# Recognition of a bacterial sigma factor by a helical minibinder

The target is a bacterial RNA polymerase sigma factor of the sigma-70 family, or possibly one domain of it. Proteins of this family direct the polymerase to promoters.

Target sequence: MKNLEVEAILKFYRYVDLDIKVASEWLEQYEAGYNPLGAVVYDGMPHGNTLSDSTALLAVKLAEADTRESIDTLKKRIKELKKLRTEIFKEISALTPIHKTIISGFYIKGQKWERIAEQISYSVRQSKNIRCVALEALGGKFARNRNISRSKIIGEIIK

Starting minibinder, 64 residues: SDELLEKYPEEVQYNIRYNKRIARALAERVGSEKVYEMGLRATATMLAKEFGFDVEELVRAARQ

Folding the sequences together gives this model.
Amino acid sequence: MKNLEVEAILKFYRYVDLDIKVASEWLEQYEAGYNPLGAVVYDGMPHGNTLSDSTALLAVKLAEADTRESIDTLKKRIKELKKLRTEIFKEISALTPIHKTIISGFYIKGQKWERIAEQISYSVRQSKNIRCVALEALGGKFARNRNISRSKIIGEIIK
Amino acid sequence: SDELLEKYPEEVQYNIRYNKRIARALAERVGSEKVYEMGLRATATMLAKEFGFDVEELVRAARQ
């Protein structure tokens, strides 16, 4: 796994909690908007029957199918996001203490190099060099983690 | 274009662009522009609440 791809995954991880919150709000709105009793019955017209019963039933089934597929896709996405958050955290946590401090500090916390270097007792120059080694080590861990390397979400992020 | 969105924090811009792509793909698969609009509004509403922005202003910025 290339260092640029590892950096893209770390950027995804930095914002994954926000992405989960947004997807959950999405799911909530779709579930509220397509409640069969609320969406169909209350959005339904009076019995005027300007359309045939079979035509009206088909329109209801198509609306339900649209919402059901959307809900199922969002549920699967939320589960995958939560799983990726756990798996990426696990691999970052398995780094050496120095590599972990650099990766978490620079990519996740957005700390300046001066603060990171102080924490690990290295110069800024040495800390930047170690960053490349840390990215390579993390890239190996991500490549060997099937929950990360085989994820369609990760595949889109690193493209 | 992204001009209206550029004044927002980078994580808001990232999340909107990412979720717009997903909303569009989902809307195309199910053949429903309603699905796209619901996804876009849900995204903007949650971000506006999280960061203290005006909801309708962010919705407009997210649309283009």

The site is mostly helical. One stretch of the target presents the nonpolar and aromatic surfaces of Y15, L18, V22, W26 and Y30 among the charged K11, D19, K21 and E25. Another contributes D66, E69, S70, T73 and R77. The binder meets them with its second and third helices.

All structures and shifts in binding described here come from computation, not measurement. Each variant is made from the best design so far, called the reference, and compared with it.

## Around target Y15 and L18

The predicted effect of L40I, in the binder's third helix, is about neutral. Neither leucine nor its isomer keeps a steady contact with the target. A hydrogen bond appears elsewhere, between binder N15 and target D19, but brings no clear benefit, and the change is not kept.

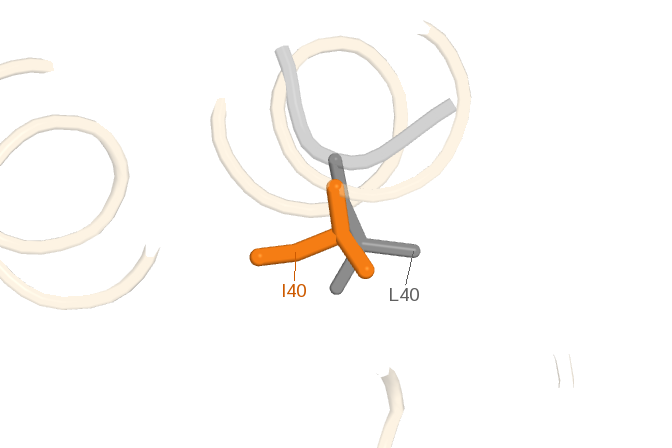
The binder's L40I, with no target residue near enough to draw; close-ups show the old side chain in gray, the new in orange and target residues in blue. The close-ups each come from a single predicted structure, whose polar contacts are dashed; the description keeps to bonds found in a majority of the models.

A second-helix change, N15Y in the binder, is predicted to weaken binding. The asparagine rests against target L18, whereas the tyrosine variant cannot be placed reliably on the target. The ring may be too bulky for this space.

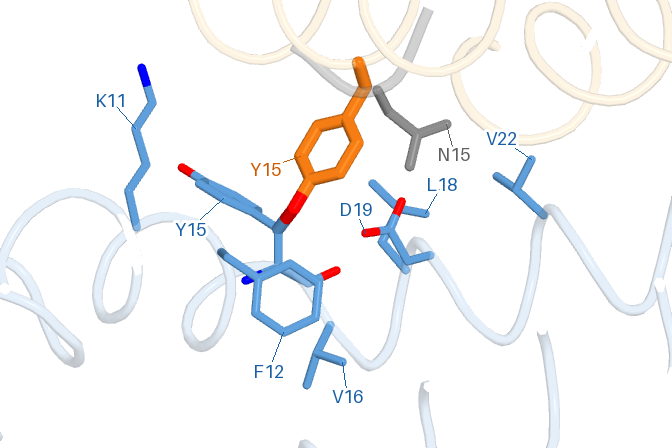
Binder change N15Y among target residues including Y15, L18 and D19.

Following Y14V, the target is expected to be bound less well than by the reference. Binder Y14 lies against target K11 and Y15, and with valine no dependable binding geometry emerges. A short, branched side chain probably cannot cover the same surface.

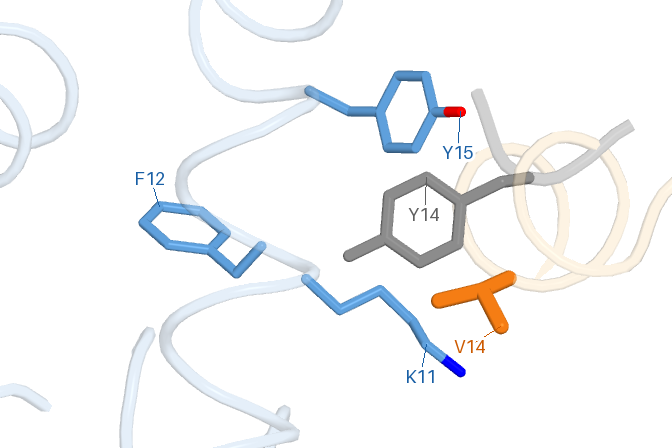
Binder change Y14V beside target K11, F12 and Y15.

After Y14F, the computed affinity is also lower. Phenylalanine preserves the ring that meets target K11 and Y15, yet the binder's placement becomes uncertain. This suggests that the hydroxyl matters, although no hydrogen bond to the target accounts for it.

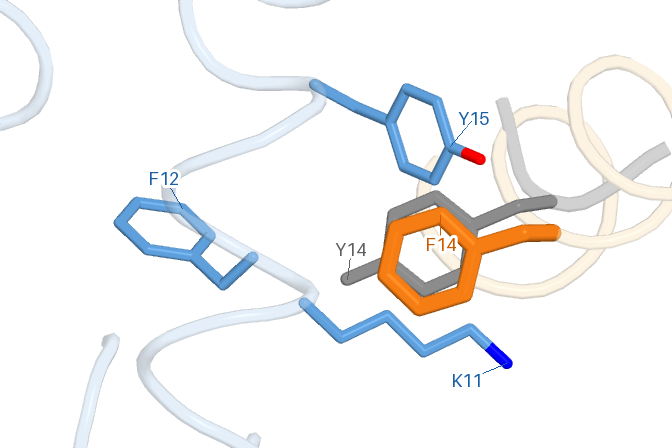
Binder change Y14F beside target K11, F12 and Y15.

## Target W26 and its surroundings

The modelled effect of A23G on binding is negative. Binder A23, in the second helix, touches target W26, and the glycine variant has no well-defined position. Glycine removes the contacting methyl group and tends to loosen helices, either of which could be responsible.

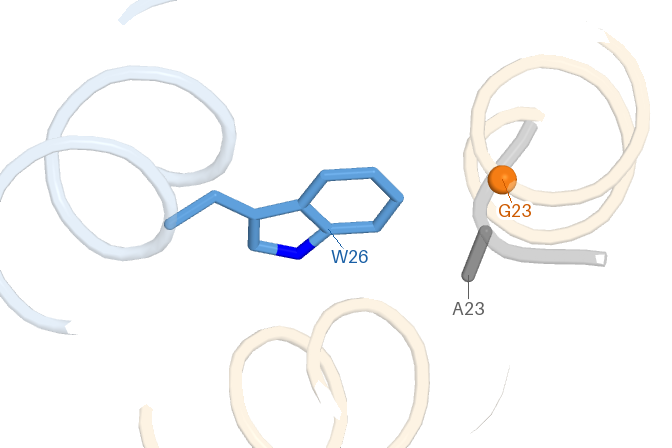
Binder change A23G next to target W26.

One turn further along the binder, L26T is predicted to weaken binding. Leucine sits against target S70 and T73, while threonine leaves the complex poorly defined. Although these partners are polar, the position seems to need a longer, nonpolar side chain.

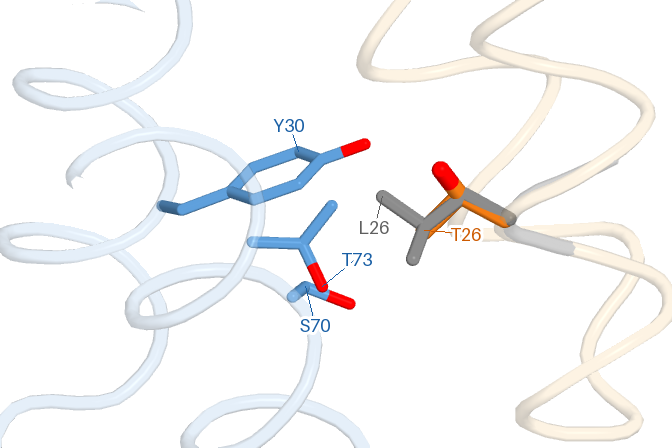
The L26T variant laid onto the reference's pose, with target Y30, S70 and T73.

Following K34F, in the third helix, the target is expected to be bound about as well as before. Lysine has no lasting partner on the target, and phenylalanine reaches target L37. This peripheral contact apparently adds little, and lysine stays.

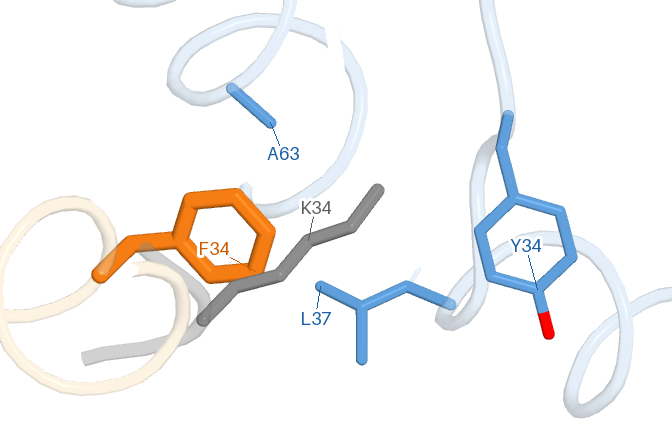
Binder change K34F near target Y34, L37 and A63.

After S32K, in a binder loop, the predicted affinity is lower. Serine only grazes target D66, and the lysine variant finds no convincing fit despite the prospect of pairing opposite charges. The contacts do not explain the loss.

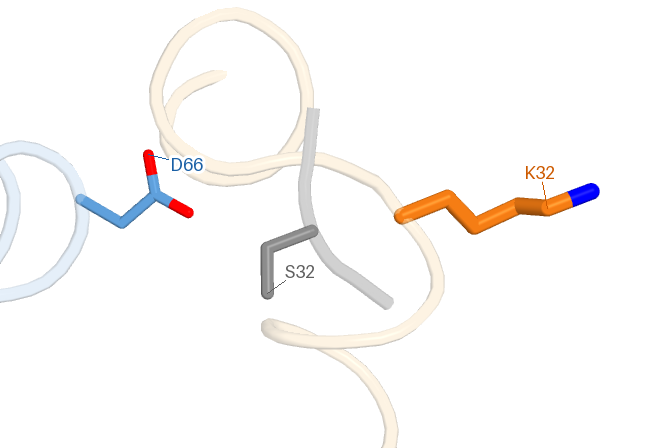
The S32K variant laid onto the reference's pose, with target D66.

The computed effect of T43Y is negative. Binder T43, on the third helix, leans on target V22, but with tyrosine the arrangement of the partners is in doubt. A large ring plausibly crowds helices that already lie close together.

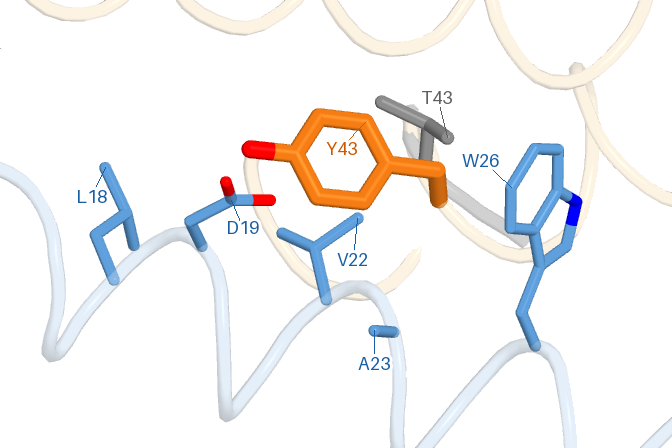
The T43Y variant laid onto the reference's pose, with target residues including L18, V22 and W26.

An aromatic replacement, L26F in the binder, leaves predicted binding much as it is. The ring keeps target S70 and trades T73 for W26 and L74, while binder N15 gains a hydrogen bond to target D19. Taken with L26T, this suggests that either large nonpolar residue serves. The reference keeps leucine.

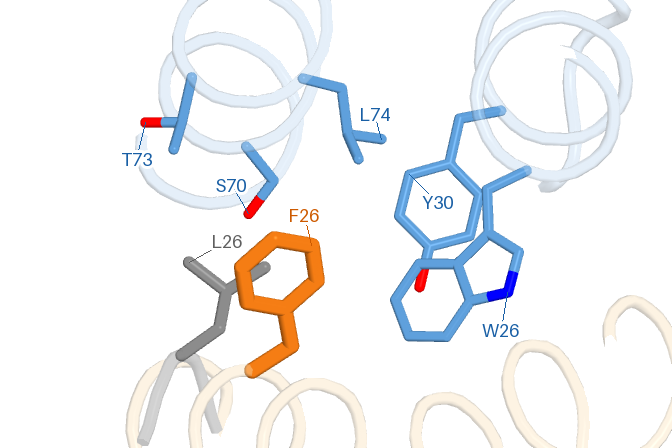
Binder change L26F among target W26, Y30, S70, T73 and L74.

## The surface around target L18 and D19

Following F51S, the target is predicted to be bound less well. Binder F51, in the third helix, covers target L18, and the serine variant yields no trustworthy model of the complex. A small polar group would presumably leave that leucine more exposed.

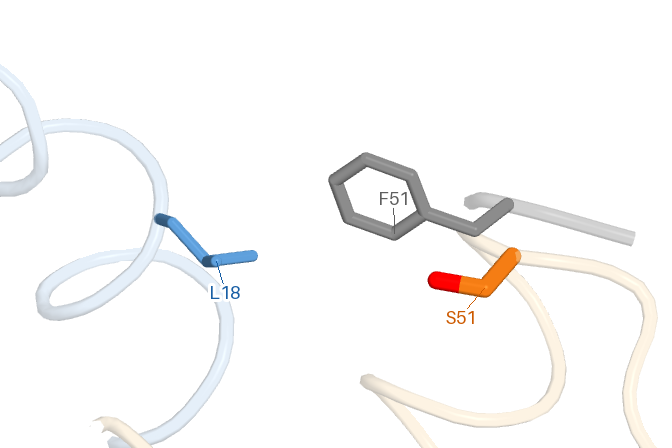
Binder change F51S next to target L18.

After N15L, the predicted affinity is far higher, and this variant becomes the reference. Asparagine touches target L18, whereas leucine engages both Y15 and L18 of the target. It probably suits this nonpolar patch better than an amide does, without the bulk of tyrosine.

The surroundings also adjust. Binder N19 gains a hydrogen bond to target D19, binder L26 reaches target W26, and binder E50 meets target L18. Binder R29 loses its packing against target E69, and binder G39 its backbone hydrogen bond to target W26.

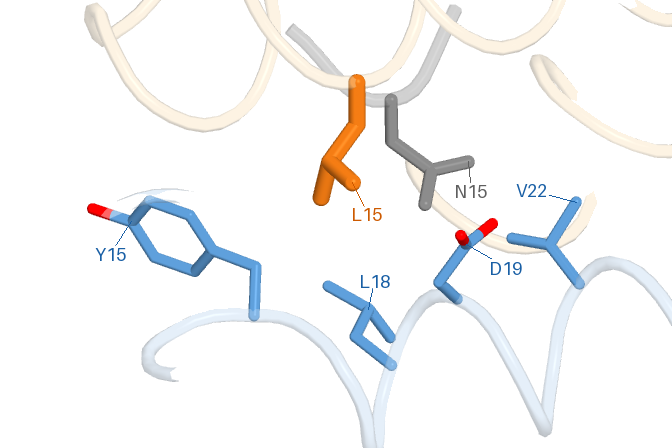
Binder change N15L among target Y15, L18, D19 and V22.

On this new reference, the predicted effect of Y14F is again negative. This time the ring remains against target K11 and Y15. Binder L15 gains contact with target D19, while binder L26 loses target W26. The repeated result supports a preference for tyrosine, though its own contacts do not reveal why.

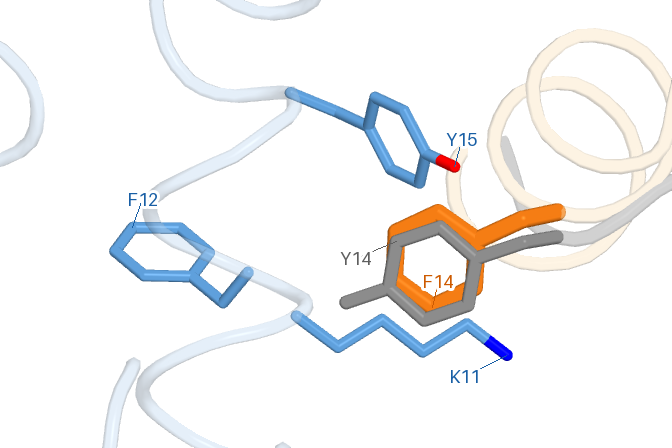
Binder change Y14F with target K11, F12 and Y15.

## Along target E69, T73 and R77

A truncation in the binder's second helix, Y18S, is predicted to strengthen binding and is carried forward. Tyrosine lies against target D19 and R77 and hydrogen-bonds to the latter, while serine holds no steady contact. However, binder E10 now packs against target K11, and binder L15 against target D19. Removing the ring may let the helix settle more favorably.

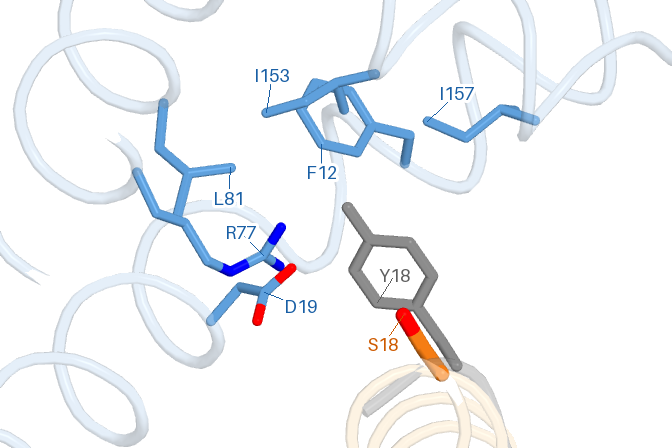
Binder change Y18S with target residues including F12, D19 and R77.

Following R29E, the target is expected to be bound far less well than by the reference. Arginine forms a salt bridge with target E69 and a hydrogen bond with target T73, whereas glutamate merely rests on T73. Charge reversal likely turns attraction into repulsion. Binder L26 gains target L74, but binder E10 and E50 lose their packing against target K11 and L18, respectively.

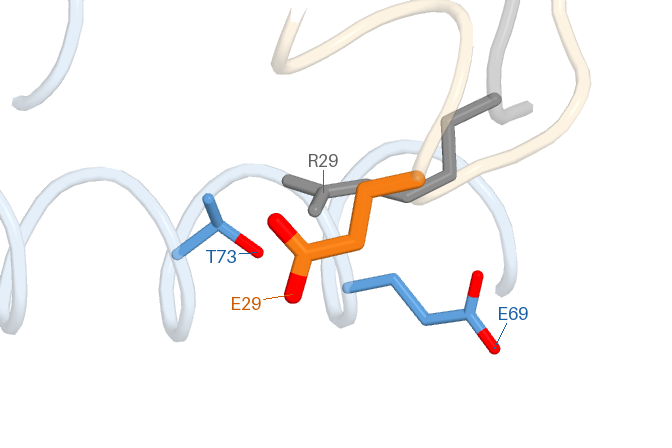
Binder change R29E opposite target E69 and T73.

After I22V, in the second helix, the computed affinity is higher, and the variant becomes the reference. Valine keeps isoleucine's contacts with target W26 and R77, and binder N19 now reaches target V22. The slightly smaller side chain may allow a closer approach while preserving nonpolar packing.

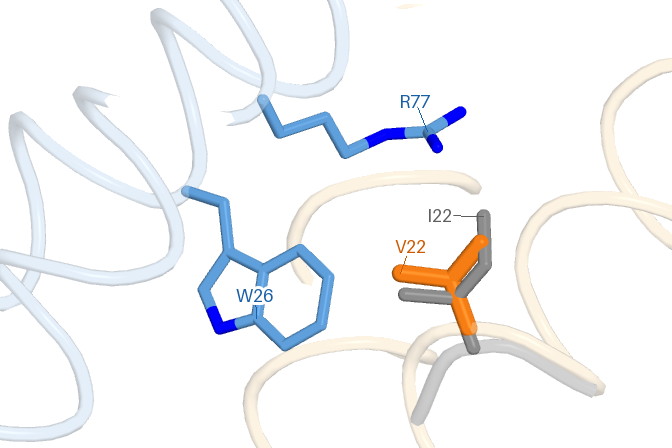
Binder change I22V beside target W26 and R77.

## The face of the binder's third helix

The predicted effect of M38H is about neutral. Methionine lies against target Q29 and Y30. Histidine hydrogen-bonds to both and touches target Y30, Y34 and P36, while binder Y14 and L47 gain target F12 and V22, respectively. The cost of stripping water from polar groups may offset these additions, and methionine stays.

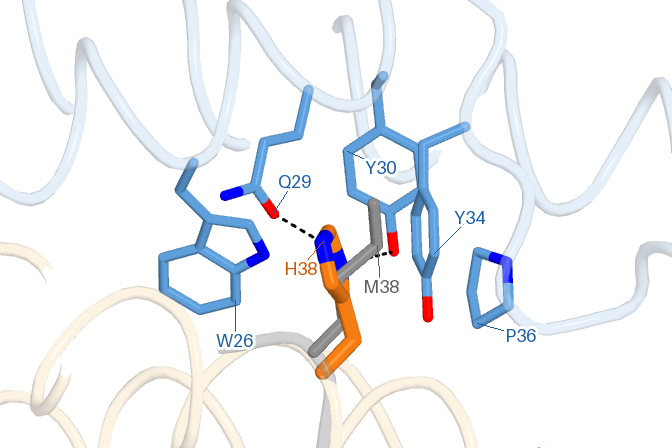
Binder change M38H among target W26, Q29, Y30, Y34 and P36.

A large addition of bulk, G39Y in the binder, is predicted to weaken binding greatly. Glycine just brushes target W26, and with tyrosine no credible placement is found. The absence of a side chain probably leaves room for the tryptophan.

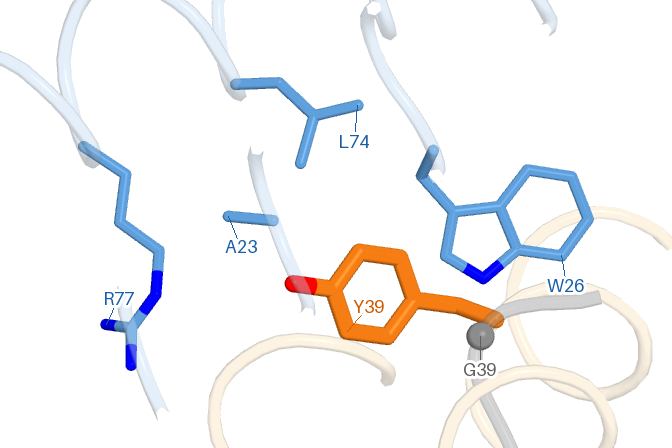
Binder change G39Y with target A23, W26, L74 and R77.

Following E50F, the target is expected to be bound about as well as by the reference. Phenylalanine keeps the contact with target L18 but gives up the salt bridge to target K21. Target V22 gains binder L47 and loses binder N19. Nonpolar packing may compensate for the lost charge pair, and the change is not kept.

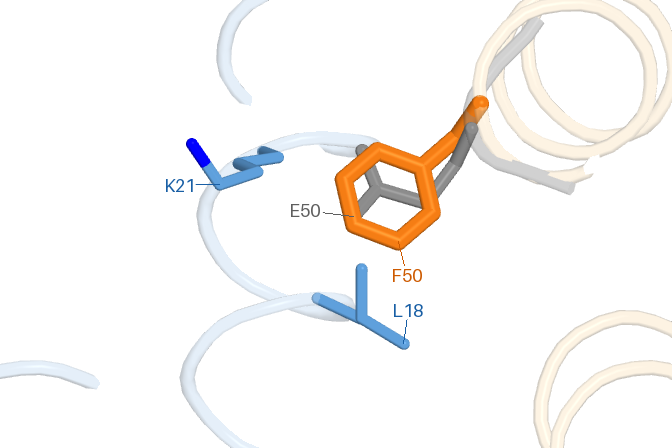
Binder change E50F beside target L18 and K21.

## The interface as a whole

The best design carries N15L, Y18S and I22V. It is predicted to bind far better than the starting design, and its interface is modelled with confidence.

Final sequence: SDELLEKYPEEVQYLIRSNKRVARALAERVGSEKVYEMGLRATATMLAKEFGFDVEELVRAARQ

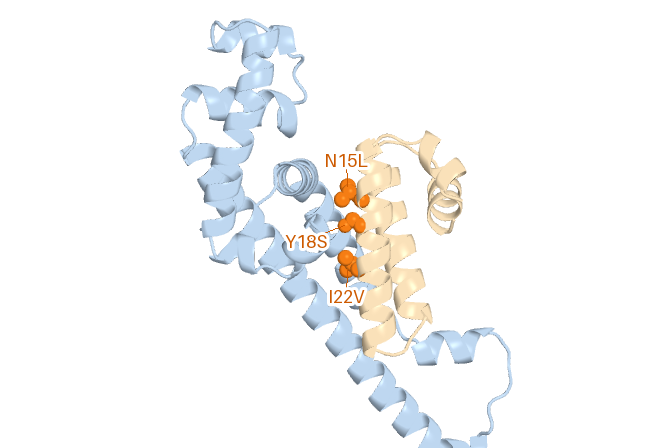
The final complex, with the target in pale blue, the binder in pale orange and side chains that differ from the start as orange spheres.

The predictions favor a binder that covers the target's nonpolar surfaces with side chains of closely matched size. Around target Y15 and L18, they prefer tyrosine at binder position 14, leucine at 15 and phenylalanine at 51. Near target W26, they prefer a compact valine at binder position 22, alanine at 23, and leucine or phenylalanine at 26. Among the polar contacts, the pairing of binder R29 with target E69 appears important, whereas the salt bridge from binder E50 seems replaceable. At binder position 18, a small serine is favored over tyrosine and its contacts.

The predictions disfavor tyrosine at binder positions 15, 39 and 43, glycine at 23, small polar residues at 26 and 51, a negative charge at 29 and lysine at 32. Added contacts from binder positions 34 and 38 bring no clear predicted gain, suggesting that fit within the site matters more than reach beyond it.